# Antibody variants against proteasome assembly chaperone 3

The surface covered by this antibody Fv is a largely helical patch on proteasome assembly chaperone 3 from Rhizoctonia solani, bordered by loops and a short stretch of strand. All structures and binding outcomes here come from computation, not experiment.

Target sequence: METTPTASPFKITSHYTPSDTEGGHHIVSHITHLIDSYFIWVGGTVERPDSLQVPPPQAGGLLADNEANQQDSIPDSRSVEILVAQAMQTGSLAKDFSCAMPTTQISTPALGVPIFRSRDSDESLALSQRLARRFKKQIFLSLDIPVLIKTSGQTSYFMSQVEKHLLVTLRSFNNQ

Starting design: VH: EVTLKESGPALVKPTQTLTLTCTFSGFSLSDTLAEVGWIRQPPGKALEWLANIYGNIILVYNPSLKNRLTISKDTSKNQVVLTMTNMDPVDTATYYCARLSWFYADVWGQGTMVTVSS VL: DIQMTQSPSSLSASVGDRVTITCLASEDIDGDLAWYQQKPGKAPKLLIYAASNLQSGVPSRFSGSGSGTDYTLTISSLQPEDFATYYCQQYFSLPYTFGGGTKVEIK

A model of the two together, with the target as the first chain:
């Protein structure tokens, strides 16, 4: 059958985890789902999905009483997509970028290769290796640590939140 | 000090929907930290994990119960809510909510016993 | 699903005894294991996370060890308040599963 496209349609998902600190950086990620691989961009933002002016397709200018909503809802997927796209556009897409492959040996670290190295961090390599081993998938990981996080000495804390975000997010894919 | 308390009905008839509420004290869910799980324990049996909610965004369910469970957060009431549909006598258990540290529960509620019988 | 097999299912020991409880995972869980203590009529209490890390406020007589599929909880000198049922839990992959429990009785 020749009609198979030369580029398969890729599933692309956007994800957001609010900061656990007041005024902190929220974690955002953009994940391209490939056969046996994830291509991940992850970064930080101070913006929230509900602070964006998403053009409604037909909704009037009525800003509903969402702030009065007594059950917090999961942010609208379109708002998250726009937030993540904005964060990617203003960030560095390839400053700290690695690829890791799963291994068949349980105690052996995943094989990993830095594709681009950050001058002030090499965080994507170790994280991509851990993710590849745990999820048994090839991991392409582009990590964009906000400049303010790096200059304020908060890189270790931010990275712990990134890892948590990715672990929770990737596990949710297996729950679908 | 953070504490959690489960509330809900003690008796439920088969096929009914169970709604349980976990109320936090000493901590505000409006601070965006909402890592909460639900675990149950049938009388005299082992613990069984039901569902986790992370940061209002990621909902993770036990696959064997996925079609029966819904977890949500209500920050205005400082509560997390679990709904379980189509209750059966085998669902008789003590139900716990717990605060999660990553994936394991570091603070547990006292539990609420739910009996499912006609 | 990853099966967690605890042994023994119950044991009796005297105050001051060294008690060892084992937990065997059906697959390598890479140290993603917690231990909980549950006293009768009470909620579980976290003792150990990440196989060997002692939770804040837990007495130092409790320790955890192991890797891969084999994990151990040790009570170095059993106290009267340690009468309880102990559960292991893996959090490596969904569904997160618990062992069947080990009931420790004070003789």
């Amino acid at each position: 059958m020749e009609t198979t496209p030369t580029a398969s349609p890729f599933k692309i998902t956007s994800h957001y985890t609010p900061s656990d600190t007041e005024g902190g950086h929220h974690i955002v990620s953009h994940i391209t789902h490939l056969i046996d691989s994830y291509f991940i961009w992850v970064g930080g933002t101070v913006e929230r999905p509900d602070s964006l002016q998403v053009p409604p397709p037909q909704a009037g200018g009525l800003l509903a009483d969402n702030e009065a909503n007594q059950q917090d809802s999961i942010p609208d997927s379109r708002s998250v997509e726009i937030l993540v796209a904005q964060a990617m556009q203003t960030g560095s897409l390839a400053k700290d970028f690695s690829c890791a492959m799963p291994t068949t040996q349980i105690s052996t670290p995943a094989l990993g290769v830095p594709i681009f190295r950050s001058r002030d961090s090499d965080e994507s390599l170790a994280l991509s290796q851990r993710l590849a081993r745990r999820f048994k998938k090839q991991i392409f990981l582009s990590l964009d640590i906000p400049v303010l996080i790096k200059t304020s000495g908060q890189t270790s804390y931010f990275m712990s939140q990134v890892e948590k975000h990715l672990l929770v997010t990737l596990r949710s894919f297996n729950n679908q | 000090e953070v504490t959690l308390k489960e509330s809900g009905p003690a008796l439920v008839k088969p096929t009914q929907t169970l709604t349980l509420t976990c109320t936090f004290s000493g901590f505000s869910l409006s601070d965006t930290l909402a890592e909460v799980g639900w675990i149950r324990q049938p009388p005299g049996k082992a613990l069984e994990w039901l569902a986790n909610i992370y940061g209002n965004i990621i909902l993770v369910y036990n696959p064997s119960l996925k079609n029966r469970l819904t977890i949500s957060k209500d920050t205005s009431k400082n509560q997390v809510v679990l709904t379980m549909t189509n209750m059966d006598p085998v669902d008789t258990a003590t139900y716990y909510c717990a605060r999660l540290s990553w994936f394991y529960a570091d603070v547990w509620g006292q539990g609420t016993m739910v009996t499912v019988s006609s | 699903d990853i099966q967690m097999t605890q042994s023994p299912s119950s044991l009796s020991a005297s105050v001051g005894d060294r008690v060892t409880i084992t937990c065997l995972a059906s697959e390598d869980i890479d140290g993603d294991l917690a231990w909980y203590q549950q006293k009768p009529g009470k909620a579980p209490k976290l003792l150990i996370y990440a196989a060997s890390n002692l939770q804040s406020g837990v007495p130092s007589r409790f320790s955890g060890s192991g890797s891969g599929t084999d994990y151990t909880l040790t009570i170095s000198s059993l106290q009267p308040e340690d009468f309880a049922t102990y559960y292991c839990q893996q959090y490596f992959s969904l569904p997160y599963t618990f062992g069947g429990g080990t009931k420790v009785e004070i003789k």

The helical part of the patch spans S160 to S172 and also includes R133 and R134. Y16 and T17 lie in the strand, while P18, D20, I74, K136 and N175 are among the loop residues.

Target residues carry no prefix, and H: and L: mark the binder's heavy and light chains. Numbering is sequential along each chain and follows no antibody scheme.

## CDR-L3 and CDR-H2

Round 1 makes L:Y91R in CDR-L3, and the variant is predicted to bind worse than the starting design. A flexible cation replaces an aromatic ring, but neither design can be placed reliably on the target, so contacts cannot explain the result. The tyrosine stays.

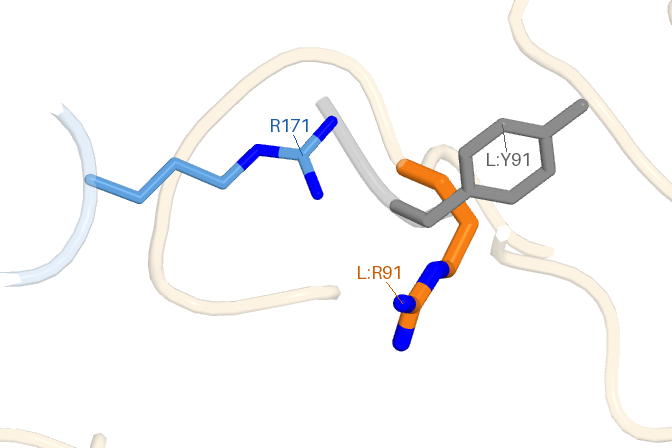
L:Y91R near R171, with the old side chain in gray, the new one in orange and the target in blue. Each close-up shows one of several predicted models, with close polar atoms joined by dashes; the discussion ignores those that don't recur across predictions.

Round 2 makes H:L59K in CDR-H2, and predicted affinity goes up. The binder now takes a defined position, with the lysine just grazing N175 and Q176. A polar side chain may suit this polar edge better than leucine, though such light contact is a thin explanation. This becomes the best design so far.

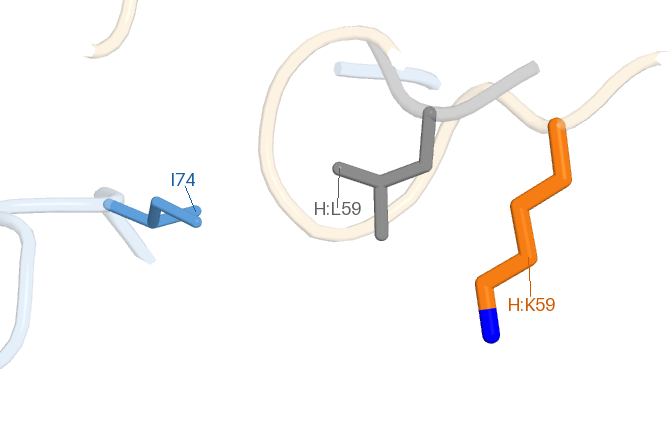
H:L59K shown with target residue I74.

## The light-chain loops and CDR-H1

Carrying L:E27Y and L:L94Y in round 3, the binder forms a far weaker predicted interaction than the best design so far. Beforehand, L:E27 in CDR-L1 forms a salt bridge with K136, and L:L94 in CDR-L3 rests against R171. Afterwards, the model finds no dependable binding position. Lost charge or added bulk could be responsible, and both changes are dropped.

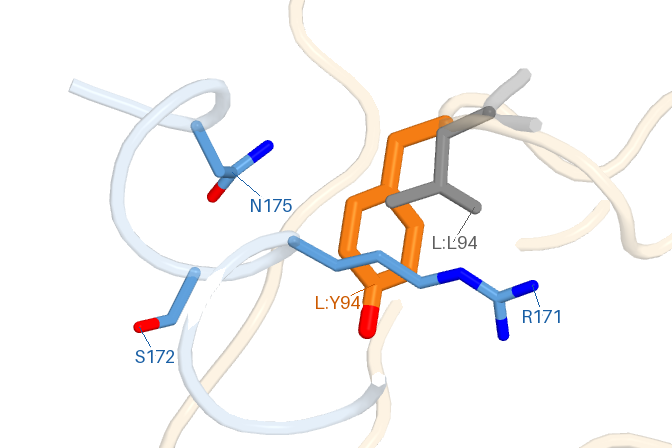
L:L94Y with target residues R171, S172 and N175.

In round 4, the H:D31K variant is predicted to bind about as well as the best design so far. Neither side chain at this CDR-H1 position keeps a contact with the target, which may be why the charge reversal matters little. The change is not kept.

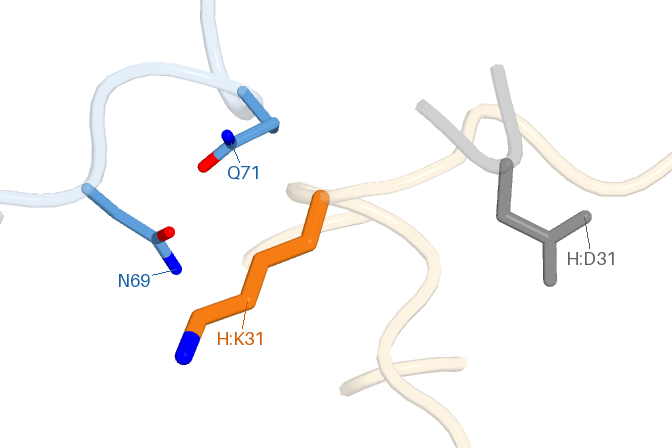
H:D31K with target residues N69 and Q71, the old binder overlaid on the new pose.

Round 5 makes L:Y91F, and predicted affinity goes down. Both residues hydrogen-bond to R171 through their backbone, so the target contacts do not explain the cost of removing the hydroxyl. Tyrosine is retained.

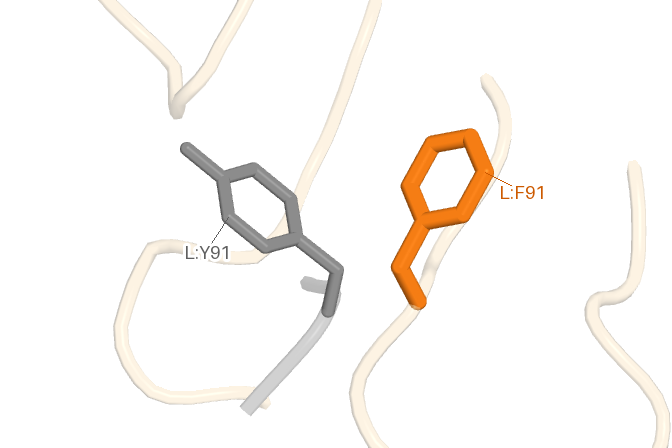
L:Y91F, with no target residue near enough to draw.

## Heavy- and light-chain loops around the helices

With H:W102F and L:L94I in round 6, the modelled interaction is far weaker than that of the best design so far. H:W102 in CDR-H3 lies against E163 and K164, and L:L94 against R171, whereas the variant has no reliable placement. A smaller ring or a differently branched side chain may fit these long target side chains poorly. Neither change is kept.

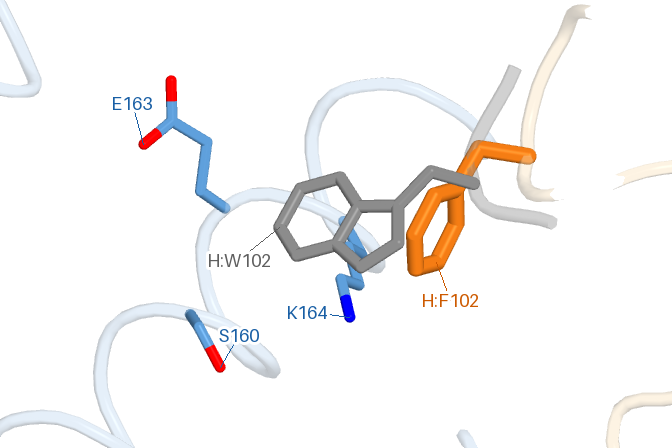
H:W102F with target residues S160, E163 and K164.

Round 7 pairs H:I58F with L:D32P, and the variant is predicted to bind far worse. The original residues supply hydrophobic packing from CDR-H2 onto V168 and a salt bridge from CDR-L1 to R134. The variant cannot be positioned with confidence and is dropped. Phenylalanine may crowd the helix, while proline removes a charge and could distort its loop.

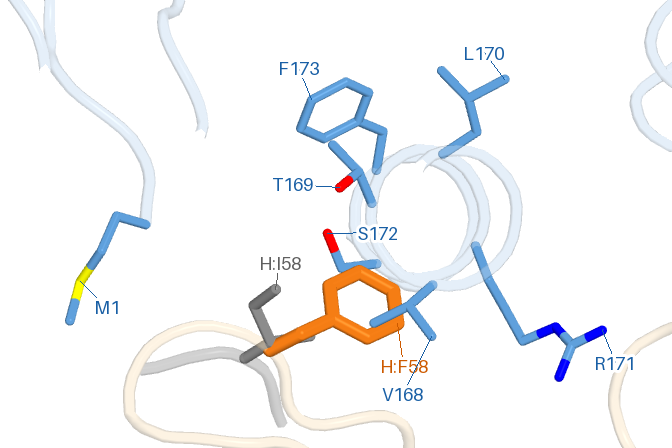
H:I58F overlaid on the earlier design's pose, with target residues including V168, T169 and S172.

Round 8 combines H:D31K with H:I57D, and predicted affinity rises sharply. H:K31 now packs against the acidic D20, and H:D57 in CDR-H2 rests on I74, which the isoleucine only brushes. H:L33 leaves P18 to pack on H165 and form a backbone hydrogen bond to K164. L:D28 gains a hydrogen bond to the S107 backbone, while H:N56 loses contact with I74.

Since H:D31K alone makes little difference, the gain probably comes from H:I57D or from the two together, perhaps through a reseating of the loops. Both changes carry forward.

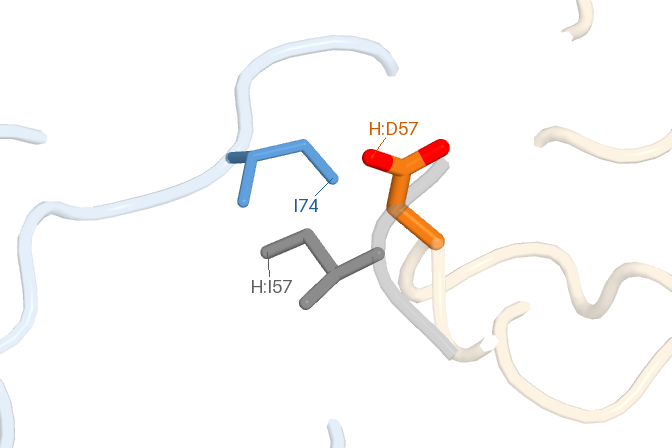
H:I57D with target residue I74, the old binder overlaid on the new pose.

Carrying L:Y96L in round 9, the binder forms a predicted interaction that roughly matches that of the best design so far. The CDR-L3 tyrosine hydrogen-bonds to R171 and packs against it, while leucine hardly reaches it. Those contacts therefore seem dispensable, but the change is not adopted.

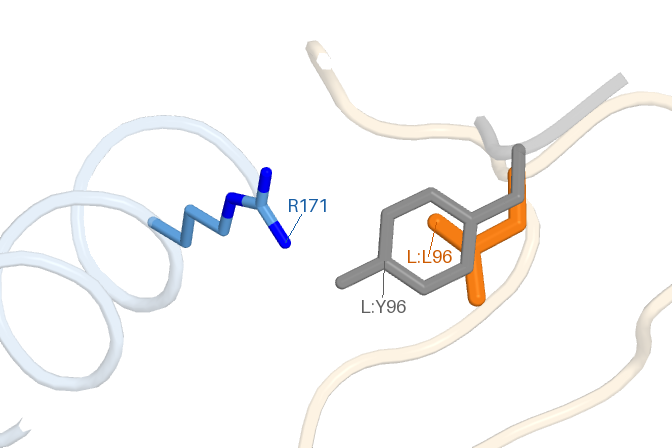
L:Y96L beside target residue R171.

## The heavy chain beside the strand and its adjoining loop

In round 10, the variant with H:T32S and H:S101D is predicted to bind better than the best design so far. H:T32 in CDR-H1 packs on P18, hydrogen-bonds to its backbone and uses its own backbone to bond with D20. Serine instead bonds backbone to backbone with P18, packs on D20 and hydrogen-bonds to Q161. Elsewhere, H:T75 loses contact with D72.

Neither H:S101 nor H:D101 in CDR-H3 holds a target contact, although an acid might complement this basic surface from a distance. The two effects cannot be separated, and both changes carry forward.

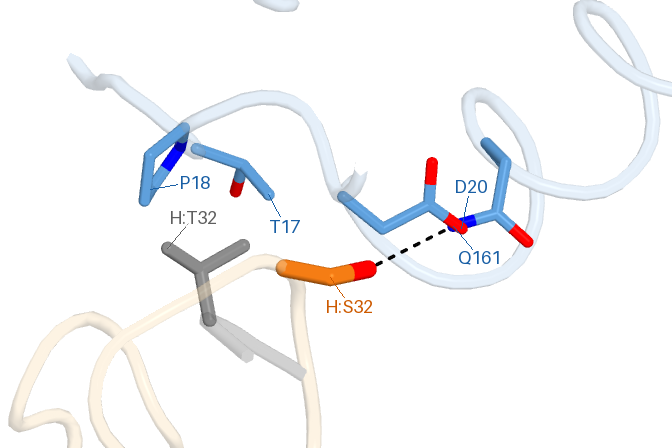
H:T32S with target residues T17, P18, D20 and Q161.

Round 11 makes H:S32A and H:V60L, and predicted affinity stays about the same. Alanine gives up the serine's contacts and simply packs on P18. In CDR-H2, leucine keeps the valine's packing on S172 and N175 and also reaches R171. The changes could be individually neutral or could offset each other, and neither is kept.

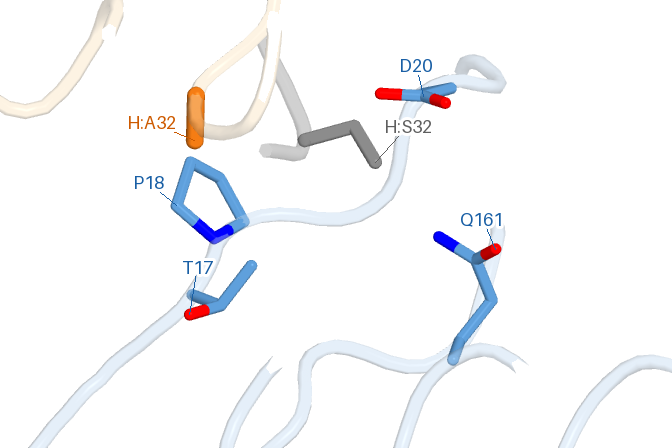
H:S32A with target residues T17, P18, D20 and Q161.

With H:S32A alone in round 12, the modelled interaction again roughly matches that of the best design so far. Packing on P18 replaces the bonds to P18 and Q161 and the contact with D20. This suggests that the serine hydroxyl is not essential and that H:V60L is also close to neutral. Serine stays.

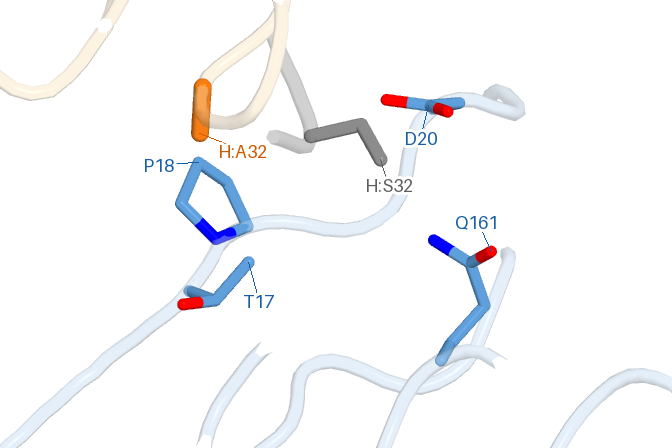
H:S32A beside T17, P18, D20 and Q161 of the target.

In round 13, the variant with H:L33D and H:N56D is predicted to bind far worse. H:L33 nestles among T17, K164, H165 and V168. Aspartate keeps the backbone bond to K164 but loses that packing and sits near the like-charged D20. H:D56 retains the asparagine's hydrogen bond to T17 but not the one to the Y16 backbone, and H:D74 comes close to D72. Lost packing and repulsion between acids are plausible causes, and the pair is dropped.

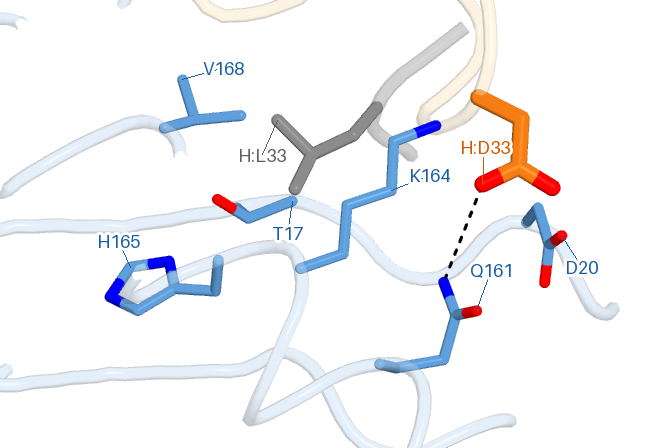
H:L33D among target residues T17, D20, Q161, K164, H165 and V168.

## CDR-H3 and its neighbours on the helical face

Round 14 makes H:F103W, and predicted affinity falls steeply. Both rings pack on L167, V168 and R171, and H:S32 even gains a hydrogen bond to the P18 backbone. The contacts leave the loss unexplained, though the larger indole may fit this space poorly. Phenylalanine stays.

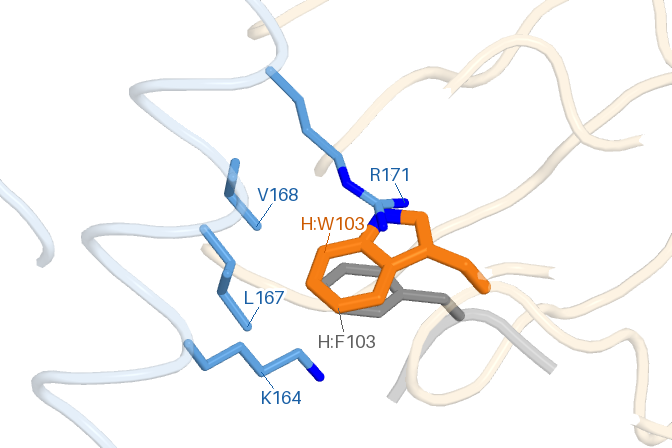
H:F103W with target residues K164, L167, V168 and R171.

Carrying H:D57E and L:Y91F in round 15, the binder forms a weaker predicted interaction than the best design so far. By this stage H:D57 has no lasting target contact, and glutamate makes none either. L:F91 keeps the backbone bond to R171, but the binder shifts. H:L33 trades packing on T17, K164 and V168 for P18, and H:I58 picks up T169. The loss is consistent with that of L:Y91F alone, although H:D57E may contribute. Neither is kept.

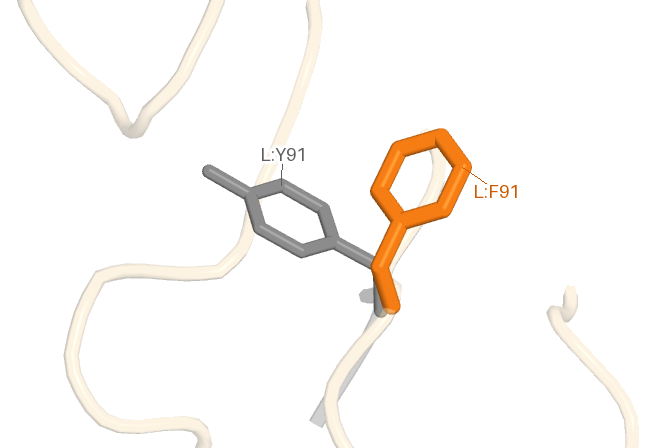
L:Y91F, with no target residue within drawing distance.

In round 16, the variant with H:W102Y and L:L94I is predicted to bind worse. Tryptophan spans S160, E163, K164 and L167, whereas tyrosine covers only L167. Isoleucine only skims R171 and N175, where leucine packs. Reduced packing at either site may outweigh a new backbone hydrogen bond from L:D28 to R133, and the pair is dropped.

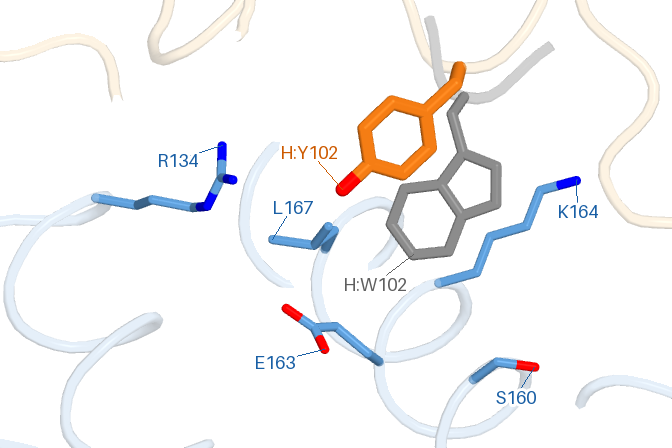
H:W102Y with target residues R134, S160, E163, K164 and L167.

Round 17 makes H:Y54F and H:W102M, and predicted affinity drops sharply. The CDR-H2 ring packs on V168 with or without its hydroxyl. Methionine holds K164 and L167 and reaches V168, but loses S160 and E163. A flexible chain may be a poor substitute for the broad indole, although the missing hydroxyl could also matter. Neither change is kept.

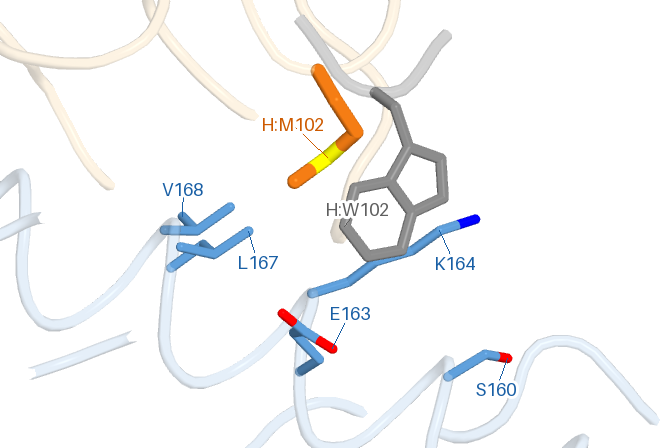
H:W102M with target residues S160, E163, K164, L167 and V168.

## The whole interface

The best design overall comes from round 10 and carries H:D31K, H:T32S, H:I57D, H:L59K and H:S101D. It is predicted to bind far better than the start, with a confidently modelled interface.

Final design: VH: EVTLKESGPALVKPTQTLTLTCTFSGFSLSKSLAEVGWIRQPPGKALEWLANIYGNDIKVYNPSLKNRLTISKDTSKNQVVLTMTNMDPVDTATYYCARLDWFYADVWGQGTMVTVSS VL: DIQMTQSPSSLSASVGDRVTITCLASEDIDGDLAWYQQKPGKAPKLLIYAASNLQSGVPSRFSGSGSGTDYTLTISSLQPEDFATYYCQQYFSLPYTFGGGTKVEIK

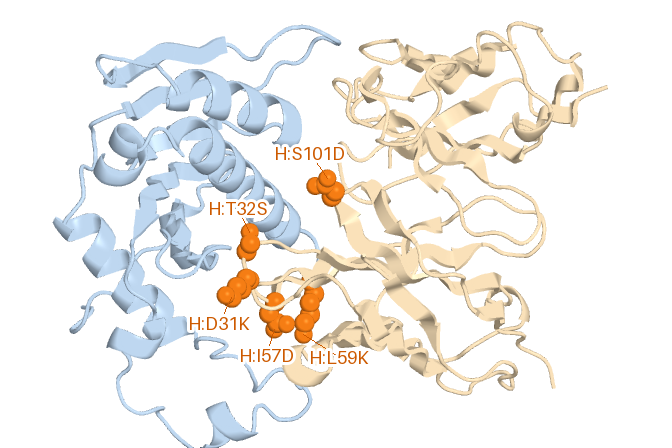
The final complex, with the target in pale blue, the binder in pale orange and side chains that differ from the start as orange spheres.

The predictions favor closely fitted hydrophobic side chains along the helix: tryptophan at H:102 across S160, E163, K164 and L167, phenylalanine at H:103 against L167, V168 and R171, and leucine at H:33 between helix and strand. H:Y54 and H:I58 cover V168, while L:L94 covers R171 and N175. Tyrosine is preferred at L:91, although it bonds to R171 through its backbone. Of these preferences, only those at H:103 and L:91 rest on single changes.

Around this core, the favored design sets CDR-L1 acids against basic target residues: L:E27 with K136, L:D28 and L:D30 with R133, and L:D32 with R134. H:N56 hydrogen-bonds to the strand. The predictions also favor H:K59, H:K31 together with H:D57, and a small residue at H:32 together with H:D101. They tolerate leucine at H:60 and L:96.

They argue against enlarging H:F103 or replacing L:Y91. On the less direct evidence of paired changes, they also disfavor shrinking H:W102, reshaping L:L94 or H:I58, removing the acids at L:27 and L:32, and placing acids at H:33 and H:56, beside the strand and D20.